# Mutations in a nanobody directed at an archaeal thioredoxin family protein

The nanobody covered a largely nonpolar surface of an archaeal thioredoxin family protein, made up of a long loop and the helices beside it, with charged residues at its edges. All structures were modelled, and every statement about binding came from a computed assessment of the interface rather than from experiment.

Target sequence: MPHVIEVFTAGCPLCRSTLGMVEIGKCASCLLIERDLAKPDVRVHRLARKYGIRAAPTIVVDGKIKVEGKPDFLWMCGDDFYARLEREFPLHPSRKALDQPESDLEL

Starting nanobody: QVQLQESGGGLVQAGGSLRLSCAASGNISSIDAMGWYRQAPGKEREFVAGIYKELIVYADSVKGRFTISRDNAKNTVYLQMNSLKPEDTAVYYCAANDTQTWDVYWGQGTQVTVSS

This is the structural model for those sequences.
């Protein structure tokens, strides 16, 4: 299954290590996107607010999984892995959505 | 420090089998995840199979042919490779993630060559 894997980074060695691990472990069909918080990119910071990013590195998968910090597991290619991640690291653990509209002016 | 020692690679004809082993030693109390990756010449390293606690995951290209298992008493992970194909030819690397240092440890690799 193709996944969109966003890694929020802040130019740290742990961030580079995390990017490398995800790159090696992901399926070939999966998309890995670095979201560099150290740059003044409005879209990156809007996404960071939408997902509630409060640490670097933080990995967001398909906008519904959020793993804060470097994982204690190997990144893997398989549906069972992502099912486990969704169960253990849901973006919204209480099932209440963060009410931050993304269509408005960003700052 | 964690050291990973692979063994079991070699030359085999298509349709044959090999069993790879990866023994972990050193400060292994914080190792929860181990897996196998491979790199063919001119290609990027790719995931083959992994084990994390009770979860076992296989790459689609090896499902049904490869089996990963772990002997916790020996701190060893195995990769049983059956029905081997020429496209399985690669250097196979064992990897382990250390929950204390948050680094991935890699073995030096073992060559698997599958001839037609």
């Amino acid at each position: 299954m193709p996944h969109v894997i966003e890694v929020f980074t802040a130019g740290c060695p742990l961030c580079r290590s995390t990017l490398g691990m995800v790159e090696i472990g992901k399926c070939a069909s999966c998309l890995l996107i670095e979201r560099d918080l150290a740059k003044p990119d409005v879209r990156v910071h809007r996404l960071a607010r939408k997902y509630g990013i409060r640490a670097a590195p933080t990995i967001v998968v398909d906008g519904k999984i959020k793993v804060e910090g470097k994982p204690d597991f190997l990144w893997m290619c398989g549906d069972d892995f992502y099912a486990r991640l969704e169960r253990e690291f849901p973006l919204h653990p209480s099932r209440k959505a963060l009410d931050q509209p993304e269509s408005d002016l960003e700052l | 420090q964690v050291q990973l020692q692979e063994s079991g690679g070699g030359l085999v004809q298509a349709g044959g089998s090999l069993r790879l082993s990866c023994a972990a030693s050193g400060n292994i109390s914080s190792i929860d995840a181990m897996g196998w990756y491979r790199q063919a010449p001119g290609k990027e390293r790719e995931f083959v199979a992994g084990i994390y606690k009770e979860l076992i995951v296989y790459a689609d290209s090896v499902k049904g042919r490869f089996t990963i298992s772990r002997d916790n008493a020996k701190n060893t992970v195995y990769l049983q490779m059956n029905s081997l194909k020429p496209e399985d030819t690669a250097v196979y690397y064992c990897a382990a993630n250390d929950t204390q240092t948050w680094d991935v440890y890699w073995g030096q690799g073992t060559q698997v060559t599958v001839s037609s």

Residues were numbered sequentially along each chain, without an antibody numbering scheme. Every mutation was in the binder, and each mutant was compared with its parent, the best design up to that point.

## 1. Position 95

With leucine in place of Ala95 in CDR3, predicted affinity fell sharply. The alanine had only grazed target Leu74, and the mutant could not be placed reliably on the target. The larger, branched side chain probably lacked room. The starting design remained the parent.

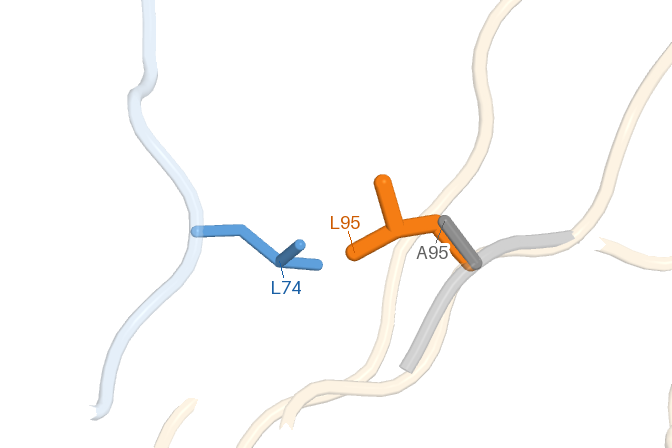
Leucine in place of Ala95, overlaid on the parent's pose near target Leu74, with the old side chain gray, the new one orange and target residues blue. Throughout, dashed lines are the polar contacts of just the one model drawn; only those that persist from model to model count as bonds in the text.

## 2. Positions 34, 57, 98 and 102

This mutant had tryptophan in place of Met34 (CDR1), threonine in place of Val57 (CDR2), and, in CDR3, glycine in place of Asp98 and glutamate in place of Trp102. The predicted effect was strongly positive, and it became the parent.

Position 34 still only brushed target Leu74, and position 98 had no stable contact before or after. Thr57 stayed against target Met76 and exchanged packing on Gly78 and Phe81 for a hydrogen bond to Asp80. Glu102 kept the backbone hydrogen bond to target Lys70 but lost the tryptophan's packing on Leu14, Gly69 and Lys70.

Elsewhere, binder Asp103 gained a hydrogen bond to target Ser17, and binder Asp32 no longer lay close to target Asp72. Relief of that like-charge repulsion may have helped, but no single mutation could be credited.

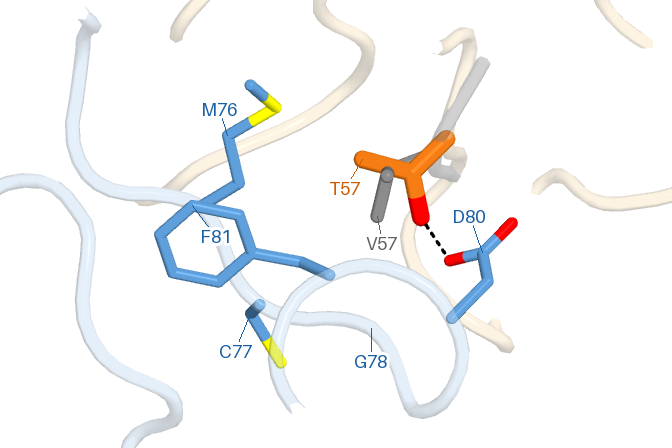
Threonine in place of Val57, with target Met76, Gly78, Asp80 and Phe81.

## 3. Position 58

Predicted affinity fell with leucine in place of Tyr58 in CDR2, and the parent was kept. Both residues made only marginal contact with target Cys77, so the contacts did not explain the loss.

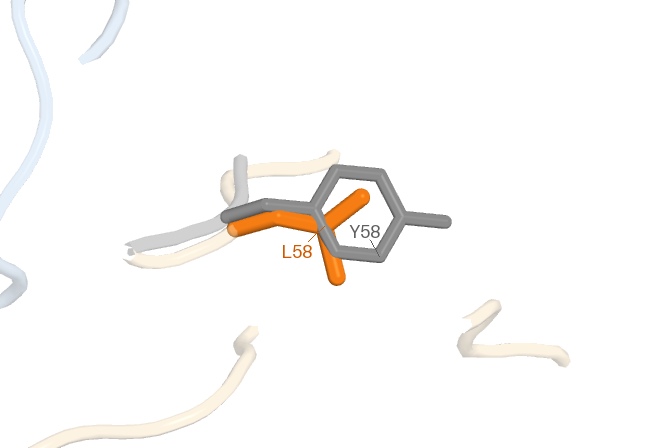
Leucine in place of Tyr58, with no target residue near enough to be drawn.

## 4. Position 57

Valine in place of Thr57, a return to the starting residue, had a positive predicted effect and was carried forward. The hydrogen bond to target Asp80 disappeared, packing on Met76 persisted, and packing on Phe81 returned. The two side chains are similar in shape, so a methyl group apparently suited this nonpolar patch better than a hydroxyl. The gain in mutant 2 therefore probably came from its other mutations.

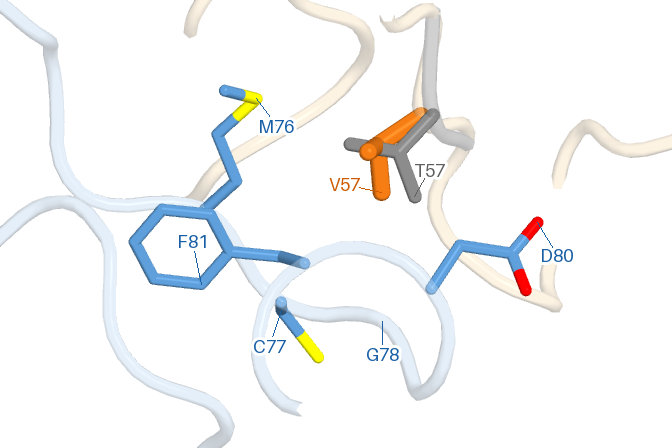
Valine in place of Thr57, with target Met76, Asp80 and Phe81.

## 5. Positions 52, 54, 57 and 100

Methionine in place of Tyr52, tyrosine in place of both Glu54 and Val57, and histidine in place of Gln100 together had a strongly negative predicted effect. No dependable pose emerged, and the parent stood.

In the parent's CDR2, Tyr52 had hydrogen-bonded to target Asp72 and packed against Asp72, Phe73 and Arg84, while Glu54 formed a salt bridge with Arg84 and Val57 lay on the nonpolar patch. Gln100 in CDR3 had bonded to the backbone of target Lys70. Losing the tyrosine hydroxyl, losing the negative charge or crowding position 57 could each have contributed.

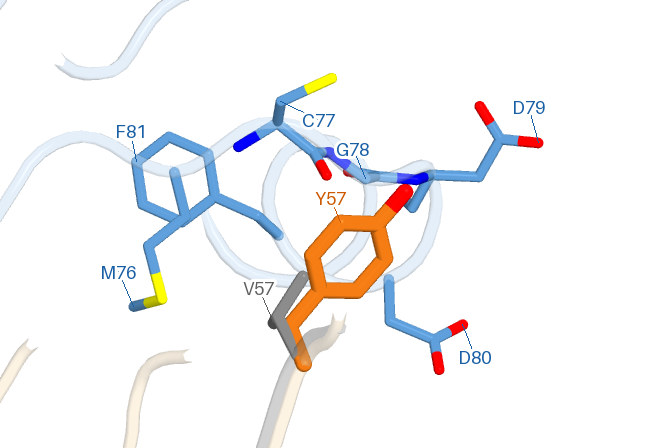
Tyrosine in place of Val57, overlaid on the parent's pose near target Met76 and Phe81.

## 6. Positions 57, 97, 99 and 100

The mutations were aspartate in place of Val57, tyrosine in place of Asn97, and alanine in place of both Thr99 and Gln100. Predicted affinity fell steeply, and none was retained.

Asn97 in CDR3 had hydrogen-bonded to target Lys70 and to the backbone of Pro71 and Phe73, while packing along Asp72 to Leu74. Tyr97 merely rested on Asp72, and neither alanine kept its predecessor's hydrogen bond to Lys70. Asp57 packed on target Met76 and Gly78 and bonded to the Gly78 backbone, but left Phe81. The loss of CDR3's polar network was a plausible cause, though it was not isolated.

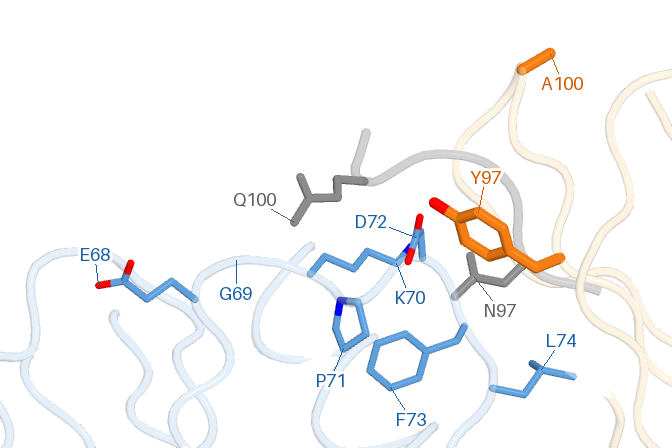
Tyrosine in place of Asn97 and alanine in place of Gln100, with the target segment from Glu68 to Leu74.

## 7. Positions 97 and 99

For leucine in place of Asn97 together with isoleucine in place of Thr99, the predicted effect was strongly negative, leaving the parent unchanged. Leu97 packed against target Asp72 and Phe73 but could not reproduce the amide's hydrogen bonds. Ile99 barely reached target Lys70, and the bonds to that lysine from binder positions 99 and 100 were lost. Nonpolar contact appeared to be a poor substitute for hydrogen bonding along this loop.

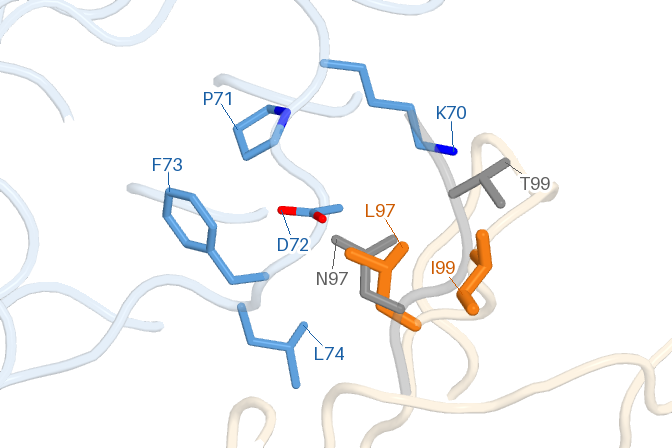
Leucine in place of Asn97 and isoleucine in place of Thr99, with target Lys70 to Leu74.

## 8. Position 97

Phenylalanine in place of Asn97 caused a large fall in predicted affinity and was discarded. The model gave no trustworthy pose. This single mutation showed that replacing the asparagine could be damaging by itself. As with tyrosine and leucine, the likely problem was the loss of a compact amide able to bond to the target's backbone.

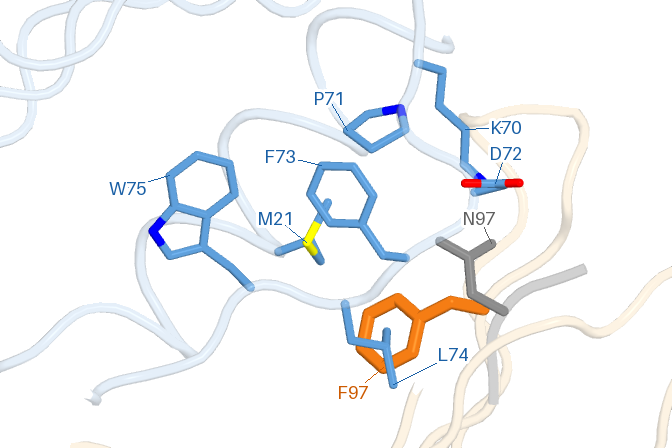
Phenylalanine in place of Asn97, overlaid on the parent's pose near target Met21 and Lys70 to Trp75.

## 9. Position 52

With threonine in place of Tyr52, predicted affinity fell heavily, so the parent was retained. The binding pose became uncertain. Threonine also has a hydroxyl, but was probably too short to reach target Asp72 or to replace the ring's packing against Phe73 and Arg84. The methionine in mutant 5 had likewise lacked both that ring and its hydroxyl.

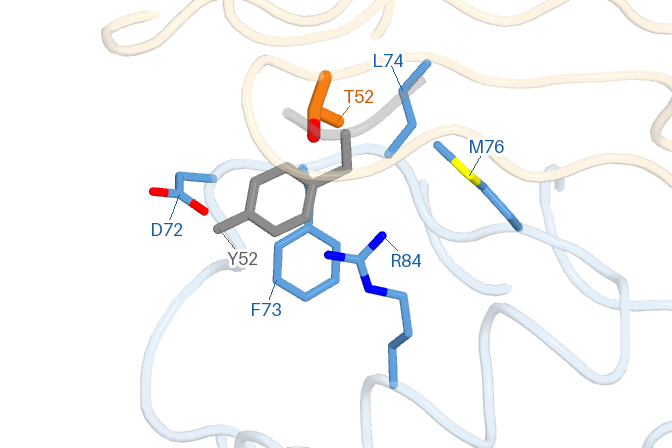
Threonine in place of Tyr52, with target Asp72, Phe73 and Arg84.

## 10. Position 59

Glutamate in place of Ala59 in CDR2 left predicted affinity essentially unchanged and was not adopted. Both residues only skimmed target Cys77, suggesting that this peripheral position could accept a charge without benefiting from it.

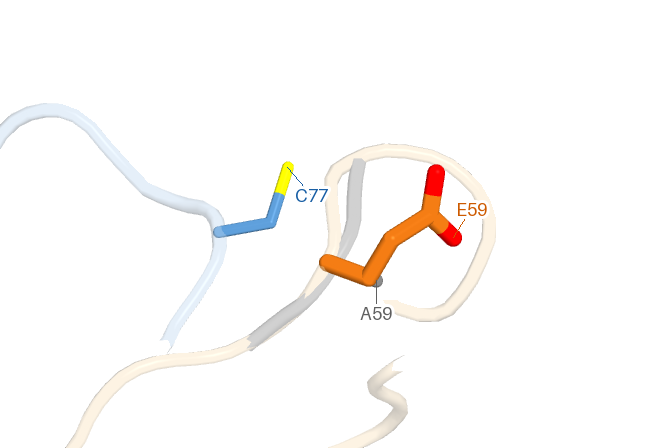
Glutamate in place of Ala59, with target Cys77.

## 11. Positions 35, 99, 103 and 104

This mutant combined arginine in place of Gly35 (CDR1) with three CDR3 mutations: isoleucine in place of Thr99, tyrosine in place of Asp103 and methionine in place of Val104. The predicted effect was negative, and the parent was kept.

The binder shifted on the target. Where glycine had hardly met Leu74, Arg35 packed on target Met76 and bonded to the Trp75 backbone, while framework Tyr37 lost its own bond to that backbone and its packing on Ile24. Ile99 traded the Lys70 hydrogen bond for packing along target Asp72 to Leu74. Tyr103 lost the bond to target Ser17, and Met104 moved from Met21 and Leu74 to Ile24. The new contacts seemingly did not make up for those displaced.

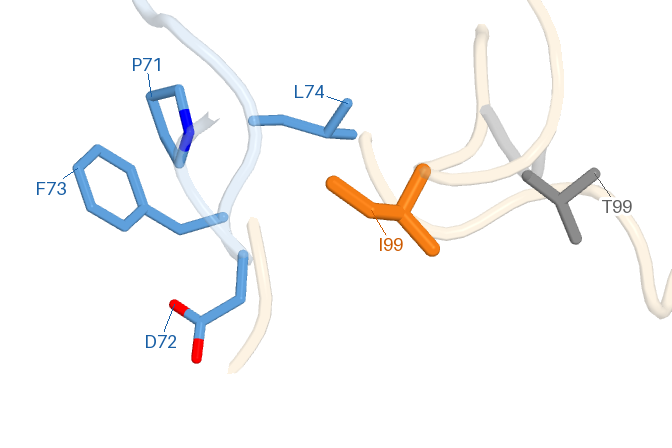
Isoleucine in place of Thr99, with the parent overlaid on the new pose near target Pro71 to Leu74.

## 12. Position 100

The predicted effect of glutamate in place of Gln100 was roughly neutral, and the parent stayed. Unlike glutamine, glutamate cannot donate a side-chain hydrogen bond, and the bond to the backbone of target Lys70 disappeared, as did that from binder Thr99. These bonds thus seemed dispensable while Asn97 remained.

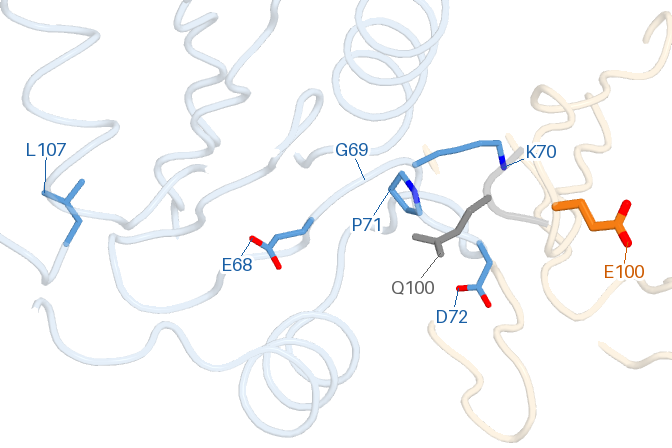
Glutamate in place of Gln100, with target Glu68 to Asp72.

## 13. Positions 99 and 104

With serine in place of Thr99 and tyrosine in place of Val104, predicted affinity rose, and this mutant became the parent. Ser99 preserved the backbone hydrogen bond to target Lys70. Tyr104 kept the valine's packing on target Met21 and Leu74 and extended it to Ser17 and Lys70.

Framework Tyr37 and Trp106 also came to rest on target Met21, although binder Asn97 lost its contacts with Phe73 and Leu74. Fuller coverage by the aromatic ring was a plausible explanation, but the two mutations were not tested separately.

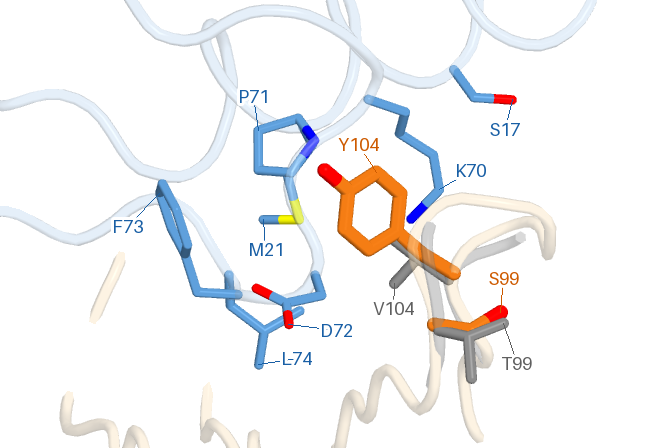
Tyrosine in place of Val104 and serine in place of Thr99, with target Ser17, Met21, Lys70 and Leu74.

## 14. Positions 57 and 104

Phenylalanine in place of Val57 and tryptophan in place of Tyr104 produced a large fall in predicted affinity, and neither was kept. Both residues touched more of the target. Phe57 added Asp80, while Trp104 added Thr18, Pro71 and a hydrogen bond to the Phe73 backbone.

However, binder Glu54 lost its salt bridge to target Arg84, and binder Ala33 and Ala95 lost their packing on Phe73 and Leu74, respectively. One or both bulky rings may have kept the rest of the binder from seating closely.

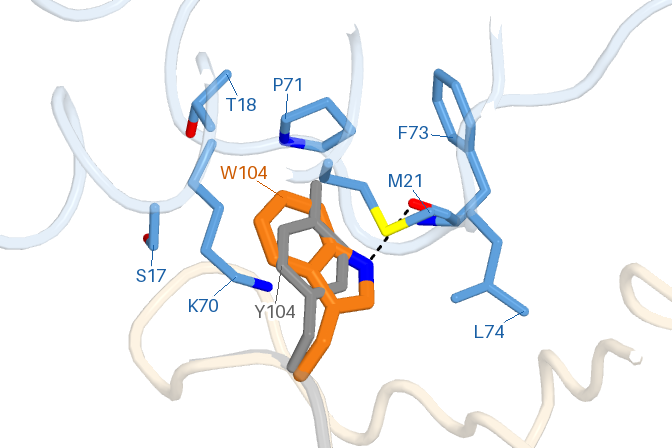
Tryptophan in place of Tyr104, with target Ser17, Thr18, Met21, Pro71, Phe73 and Leu74.

## 15. Position 104

Predicted affinity held about level with phenylalanine in place of Tyr104, so the tyrosine stayed. Phe104 covered the same target residues, plus Thr18 and Pro71, and binder Asn97 regained its contacts with Phe73 and Leu74. The tyrosine's hydroxyl appeared unnecessary.

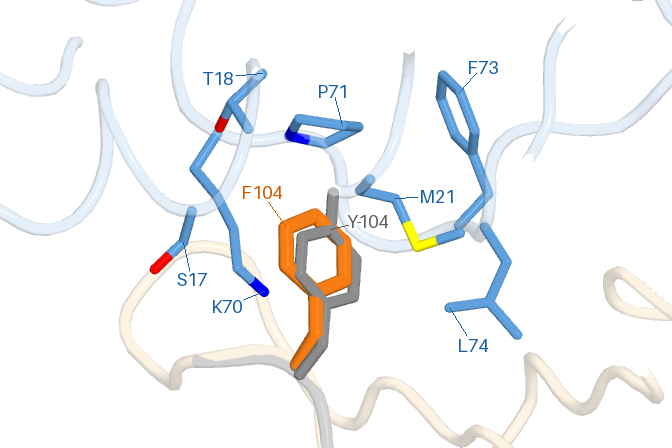
Phenylalanine in place of Tyr104, with target Ser17, Thr18, Met21, Lys70, Pro71 and Leu74.

## 16. Positions 35, 50, 55 and 104

The mutations were arginine in place of Gly35, isoleucine in place of Gly50, valine in place of Leu55 and glutamate in place of Tyr104. Their predicted effect was strongly negative, with no reliable pose, and the parent was retained.

The glycines had lain just within reach of target Leu74 and Met76, and Leu55 in CDR2 had packed on Arg84. Added bulk at the glycines, or a charge on the surface formed by target Met21 and Leu74, could each have been responsible.

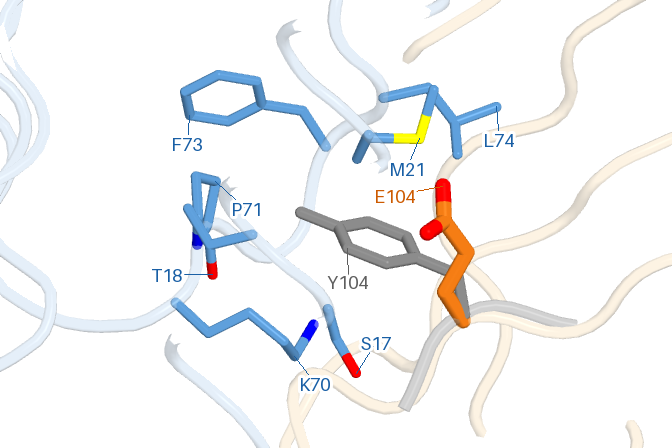
Glutamate in place of Tyr104, overlaid on the parent's pose near target Ser17, Met21, Lys70 and Leu74.

## The resulting design and the target's preferences

Mutant 13 was the best design overall, with a confidently modelled interface and a predicted affinity far above that of the start. It differed from the starting nanobody by Trp34, Gly98, Ser99, Glu102 and Tyr104.

Final nanobody: QVQLQESGGGLVQAGGSLRLSCAASGNISSIDAWGWYRQAPGKEREFVAGIYKELIVYADSVKGRFTISRDNAKNTVYLQMNSLKPEDTAVYYCAANGSQTEDYYWGQGTQVTVSS

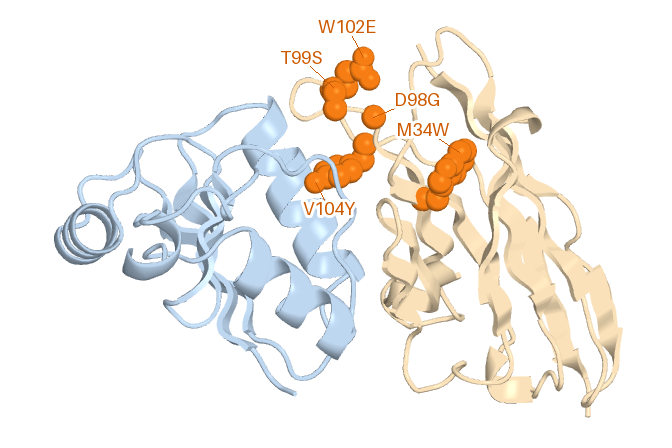
The whole final complex, with the target pale blue, the binder pale orange and side chains that differ from the start as orange spheres.

The predictions favored precise polar partners along the target's loop: a compact amide at binder position 97 for Lys70 and the Pro71 backbone, and tyrosine at 52 for Asp72 and Phe73. On the nonpolar patches, they favored valine at 57 against target Met76 and Phe81, and tyrosine or phenylalanine at 104 over Met21 and Leu74. Binder Tyr37, Arg45, Phe47 and Trp106 supplied framework packing around target Ile24 and Met76, and Glu54 paired with target Arg84, although none of these was tested alone.

Glutamate was tolerated at binder position 59 or 100. The predictions argued against leucine at 58 or 95, a shortened side chain at 52, and nonpolar or aromatic replacements at 97. Less certainly, because the mutations came in combination, they also argued against filling the glycine positions 35 and 50, an aromatic ring at 57, and tryptophan or glutamate at 104.